# Side-chain replacements in a minibinder against a glutaredoxin

The target is a glutaredoxin from Pseudoteredinibacter, a member of a family of small thiol-disulfide redox proteins. The binder is an 89-residue helical miniprotein.

Target sequence: MSRMTKANILTLYQQSLCPYCIKTRKAIKRLDLKITMKDVGFSGKVRQELIKGGGKSQVPCLRIEGKNQATQWLYESADIIRYLESLKSASA

Starting binder: SYVEAYRRILREDEDGELGRELVRSARRFARRQGVDFDELVREAREYGDEEARDEMRRIVRRRLGSISAEEAEAVVAAIIAELRARAAQ

Structure prediction before any mutation:
């Protein structure tokens, strides 16, 4: 689903067995958000995207692409979840 | 550490959904390696509980081969979650 109605484009870099990724995916499901998932465990190309863009290989990491803004790379599951929750509050 | 993170996740898992997501993820991971997760559970069942973690790690490493320590701990945690779910039925 496109997020182009003034909303940022969101991509979650994650690994299926990572405990913090599991918590983040549960939060995304609870919030009923459709976020593109990229798995760094099965693609060296995806892993390189994360390292080059975010600066480190740590997951989970949320890539936030905004109109007329530099792409933001948000690490730490707690911060990611708080950001996603703020999106639902703002759209009320 | 991943061990402590998985223990926290399973302890805080009030509706069981984190455990089920962990099991789904581990089953998928094992399948990609040509390994049947349910056979891992069956073999580990003879050791029965968290105190048998070392035995479960040995089974996991033997069946899944060269995987990271973090991956092994994830699969062990999933086996424990699945065993607990089966015992509750």
């Amino acid at each position: 689903m496109s997020r182009m109605t003034k909303a940022n484009i969101l991509t979650l870099y994650q690994q299926s067995l990572c405990p913090y990724c599991i918590k983040t995916r549960k939060a995304i499901k609870r919030l009923d958000l459709k976020i593109t998932m990229k798995d760094v465990g099965f693609s060296g190309k995806v892993r390189q995207e994360l390292i080059k863009g975010g600066g480190k290989s740590q997951v989970p990491c949320l890539r936030i692409e905004g109109k007329n803004q530099a792409t933001q790379w948000l690490y730490e599951s707690a911060d990611i979840i708080r950001y996603l929750e703020s999106l639902k509050s703002a759209s009320a | 550490s991943y061990v402590e993170a998985y223990r926290r996740i399973l302890r805080e898992d009030e509706d069981g959904e984190l455990g089920r997501e962990l099991v789904r993820s581990a089953r998928r991971f094992a399948r990609r390696q040509g390994v049947d997760f349910d056979e891992l559970v069956r073999e580990a069942r003879e050791y029965g509980d968290e105190e048998a973690r070392d035995e479960m790690r040995r089974i996991v490493r033997r069946r899944l081969g060269s995987i990271s320590a973090e991956e092994a701990e994830a699969v062990v945690a999933a086996i424990i979650a699945e065993l607990r779910a089966r015992a509750a039925q």

The site spans the target's Q15–L17 loop, the following helix from P19 to K29, and a second loop carrying F42. The binder faces it with helices 1, 2 and 5 and the loop after helix 1.

Every structure and effect described here comes from prediction, not measurement. Each mutant is compared with the parent sequence, meaning the best design up to that point.

## 1. Y2F/F29M

The calculation disfavors this mutant. In the parent, binder Y2 rests on target P19 and binder F29 on target L17. The replacements remove a hydroxyl and trade a rigid ring for a flexible chain. No reliable pose emerges, so neither loss can be singled out.

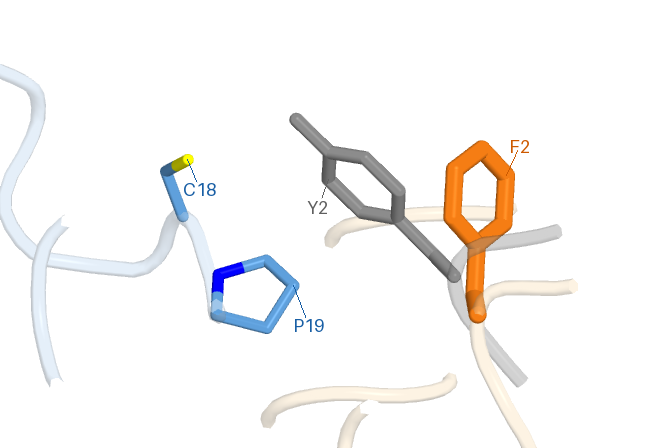
Y2F beside target C18 and P19, with the old side chain gray, the new one orange and target residues blue. In every panel, a dashed line is a polar contact in that particular model; a bond that most other predictions lack is treated as absent in the text.

## 2. D15R/E21R/E71F

Computed binding goes down. Binder D15 and E21 originally form salt bridges with target K26 and R25, while binder E71 lies against target L17. The mutant's placement is uncertain, but arginines facing a positive surface are a plausible cause. The parent sequence stays.

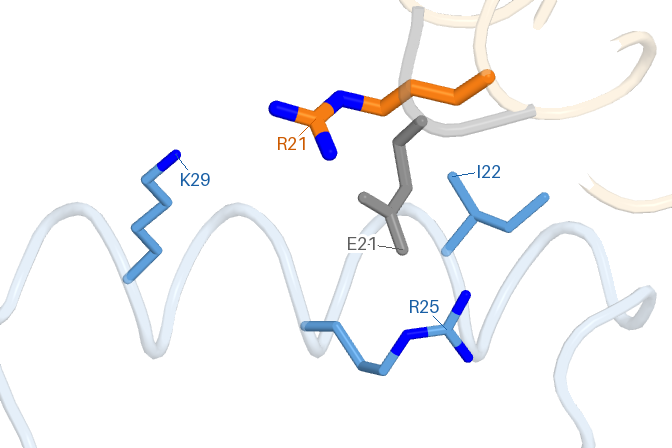
E21R with target I22, R25 and K29.

## 3. I9V/L18F/A26F

This mutant is predicted to bind more weakly, and its pose is unresolved. In the parent, binder I9 covers target P19 and K23, binder L18 meets target I22, K23 and K26, and binder A26 grazes target L17. Shortening one side chain while adding two rings may spoil the fit.

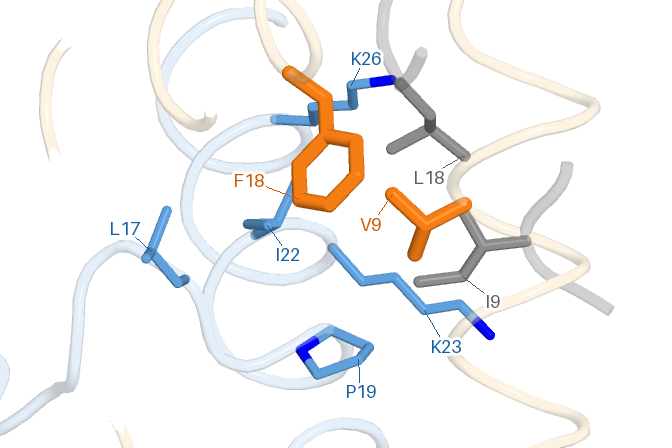
I9V and L18F with target L17, P19, I22, K23 and K26.

## 4. Y2L/E12R/L22G

The modelled interaction gets much weaker, with no dependable pose. Glycine removes binder L22's packing against target I22 and may loosen helix 2. Binder position 12 turns positive near target K23, and position 2 loses the ring that lay on target P19. Any of these could contribute.

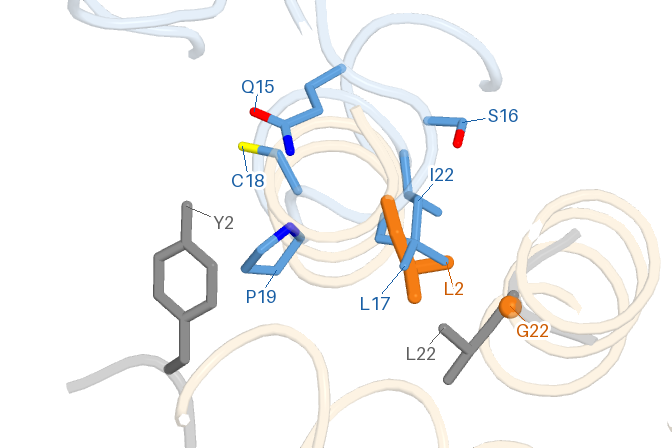
Y2L and L22G laid onto the parent's pose, with target Q15–P19 and I22.

## 5. Y2Q/L22S

The pair is disfavored by the calculation. Both replacements put polar groups where the binder touched nonpolar side chains, target P19 and I22. The new pose is unreliable, but two setbacks involving binder L22 suggest that its hydrophobic contact matters.

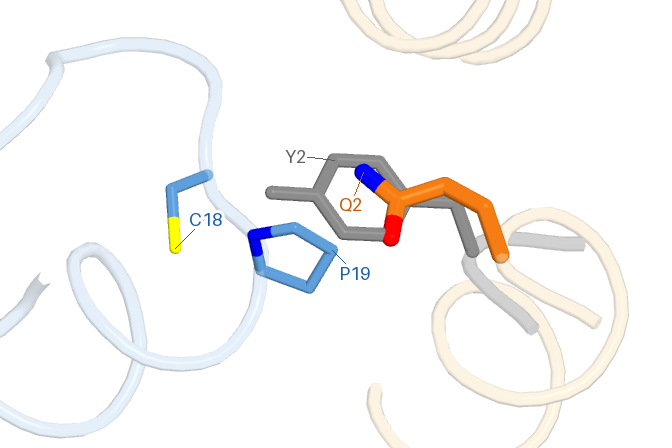
Y2Q near target C18 and P19.

## 6. S25L/A74K

Computed binding falls sharply. The parent's S25 sits against target S16 and hydrogen-bonds to target R25, and its A74 touches target L17. Leucine cannot make that bond, and both new residues may be too large. Without a trustworthy pose, crowding remains an inference.

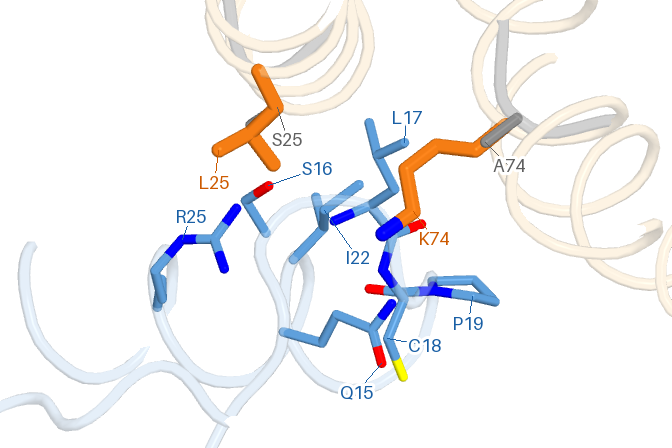
S25L and A74K laid onto the parent's pose, with target Q15–P19, I22 and R25.

## 7. R8H/E71I

Predicted binding is essentially unchanged. Binder I71 packs against target L17 as the glutamate did, so this contact apparently needs no charge. Binder position 8 loses a marginal contact with target Y20, and binder Y2 gains one with target C18. The starting design remains the parent sequence.

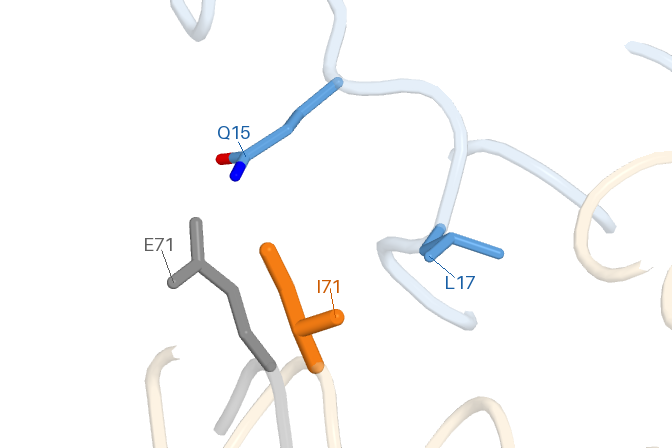
E71I beside target Q15 and L17.

## 8. F29G/R32W

The modelled interaction weakens. Glycine strips away the binder ring that covered target L17, while tryptophan replaces the arginine lying on target F42. An aromatic partner for F42 is chemically reasonable, but no clear pose forms, and any benefit could be hidden by the glycine.

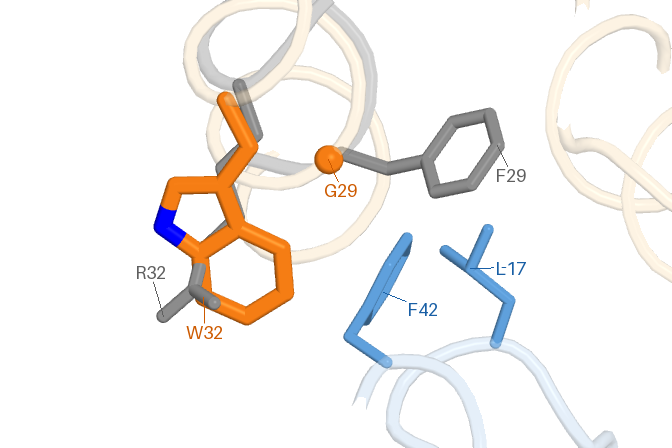
R32W and F29G with target L17 and F42.

## 9. Y2H/L18A/E21D

This mutant is predicted to bind much more tightly and becomes the parent sequence. Binder H2 gives up the contact with target P19, and binder A18 only brushes target I22 and K26. Binder D21 keeps the salt bridge to target R25 but no longer packs on target I22.

The gains appear elsewhere: binder I9 reaches target I22, and binder D13 pairs with target K26. Smaller side chains may let the surfaces settle together, although no replacement is tested alone.

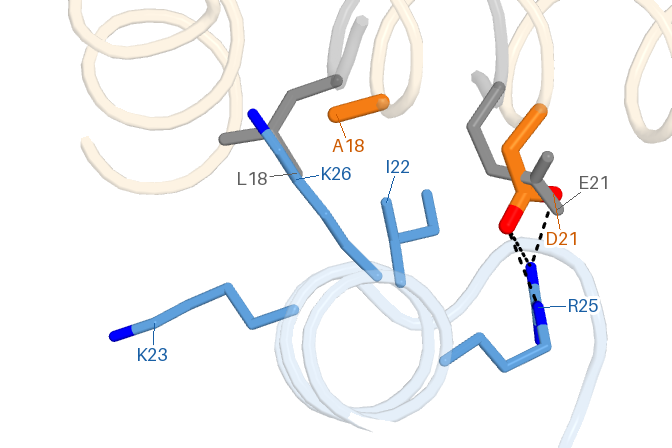
L18A and E21D with target I22, K23, R25 and K26.

## 10. A26M/R28M/E71V

The calculation strongly disfavors this combination. In the parent, binder A26 and E71 make only glancing contact with target L17, as binder R28 does with target S16. These slight contacts do not explain the drop, and the mutant has no convincing pose.

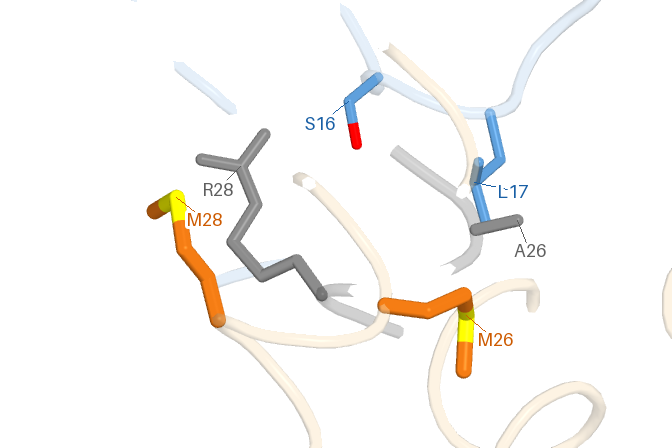
A26M and R28M near target S16 and L17.

## 11. R8E/I9M

Computed binding goes up, and both replacements are carried forward. Binder M9 keeps the contacts with target P19 and I22 and adds target K23, perhaps because its longer, flexible chain follows the helix surface better. Binder E8 has no steady partner, though its charge may suit this basic site.

Nearby, binder E12 forms a salt bridge with target K23, while binder A5 and D21 pack against target Y20 and I22, respectively.

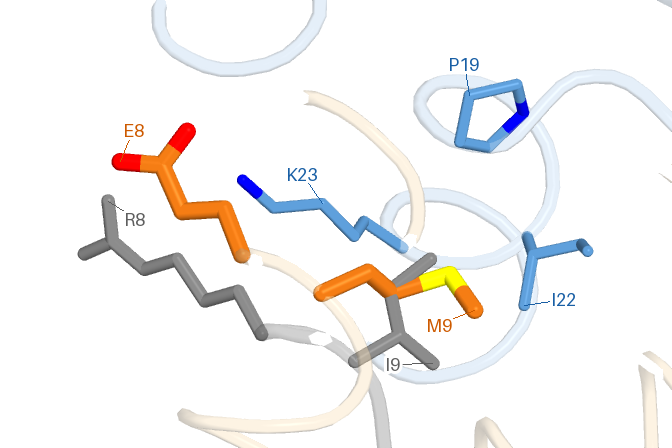
I9M and R8E with target P19, I22 and K23.

## 12. Y6F/E71Y/E73D

The modelled interaction gets stronger, making this mutant the parent sequence. Binder F6 stays on target P19 but loses the tyrosine's hydrogen bond to the backbone of target L17. Binder Y71 packs against target Q15 and L17 and hydrogen-bonds to Q15, where the glutamate only skimmed L17.

Binder S25 also regains its bond to target R25, while binder D73 has no lasting contact. The new tyrosine is a plausible source of the gain, but its effect is not isolated.

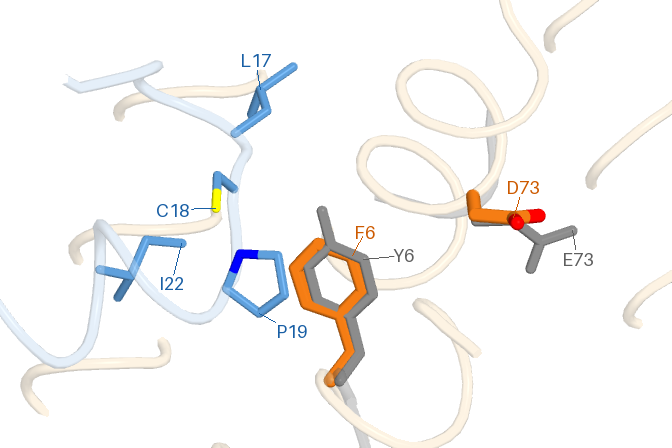
Y6F and E73D, shown with target L17, C18, P19 and I22.

## 13. E12H/A26G/F29N

Much weaker binding is predicted, and the pose is undetermined. The replacements remove the acid that pairs with target K23 and the ring that covers target L17, and put a glycine into binder helix 2. All three mutants lacking binder F29 fare worse, though each carries other changes.

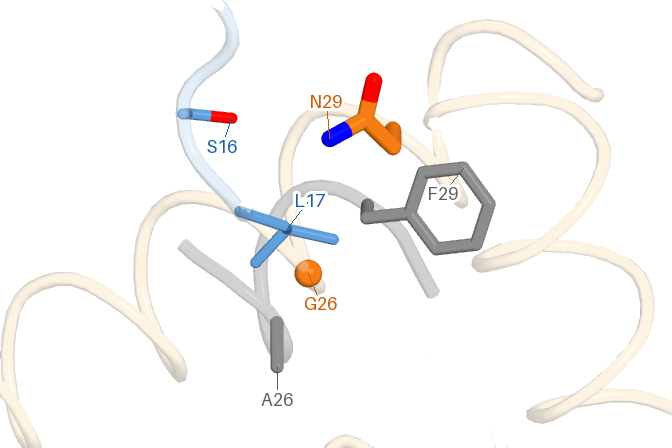
F29N and A26G near target S16 and L17.

## 14. M9K/E12Q/D13E

Computed binding drops steeply. The binder shifts, and its K9 lies on target P19 and Y20, close to the like charge of target K23. Binder Q12 loses the salt bridge to K23, and binder E13 touches target P19 instead of pairing with target K26.

Binder D15 also loses target K26, and binder A5 leaves target P19 and Y20. New contacts, including binder E17 with target K26, apparently cannot compensate.

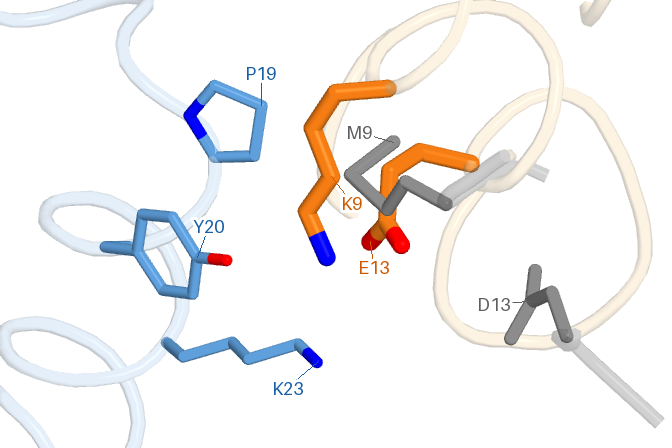
M9K and D13E with target P19, Y20 and K23, the old binder laid onto the new pose.

## 15. S25Y/A74V

This pair is strongly disfavored by the calculation. As in mutant 6, larger residues replace binder S25, by target S16 and R25, and binder A74, by target L17. Again no credible pose results, suggesting that at least one position has little spare room.

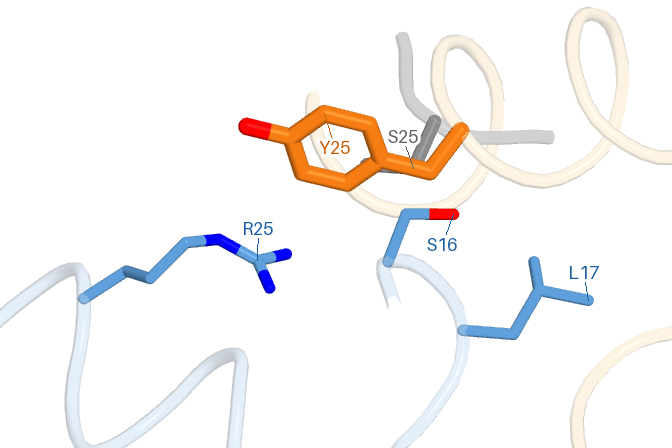
S25Y with target S16, L17 and R25.

## 16. E12Q/D13Y

The modelled interaction becomes far weaker. Binder positions 12 and 13 lose their salt bridges to target K23 and K26, and Y13 settles on target P19. The pose shifts much as in mutant 14: binder A5 leaves target P19 and Y20, and binder M9 trades target I22 for Y20.

Both shifted mutants share E12Q and lose D13, suggesting that one or both original acids hold helix 1 in register.

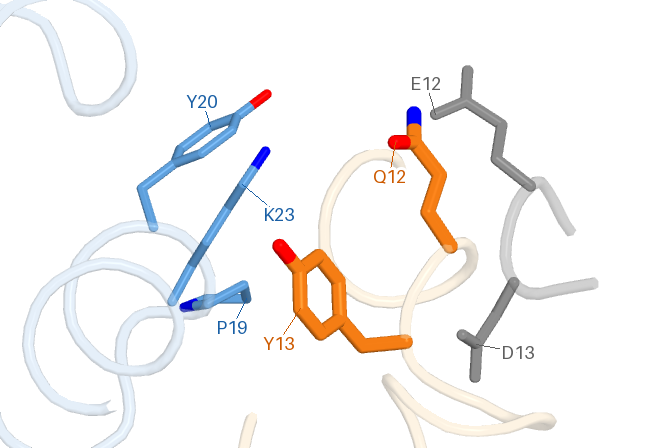
D13Y and E12Q with target P19, Y20 and K23, the old binder laid onto the new pose.

## What the predictions favor

The best design is mutant 12, which carries Y2H/Y6F/R8E/I9M/L18A/E21D/E71Y/E73D. Its interface is confidently modelled, and it is predicted to bind much more tightly than the starting binder.

Final binder: SHVEAFREMLREDEDGEAGRDLVRSARRFARRQGVDFDELVREAREYGDEEARDEMRRIVRRRLGSISAEYADAVVAAIIAELRARAAQ

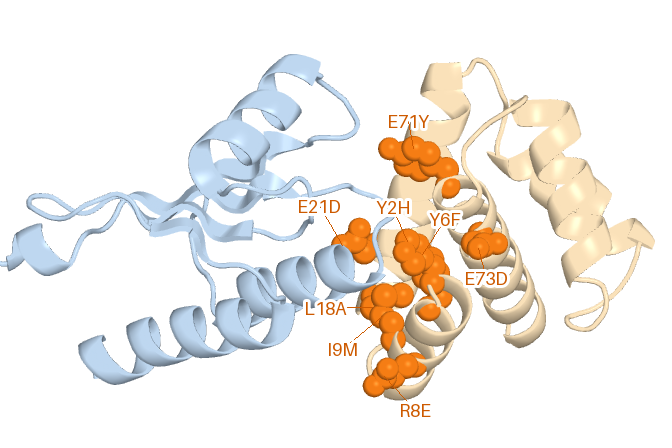
The final complex, with the target pale blue, the binder pale orange and side chains that differ from the start as orange spheres.

The predictions favor a nonpolar core. Binder A5, F6 and M9 cover target P19, with M9 and L22 meeting target I22. Binder F29, A74 and Y71 surround target L17, and Y71 also hydrogen-bonds to target Q15. At the edge, binder R32 rests on target F42.

Along the target's basic helix, they favor acids: binder E12 for target K23, D13 and D15 for K26, D21 for R25, and E17 for K29. The best design also keeps small residues at binder positions 18, 25, 26 and 74, with S25 hydrogen-bonding to target R25.

The changes to avoid, judging from combined replacements, are positive charges facing that helix, loss of its acidic partners, removal of binder L22 or F29, and added bulk at the small positions.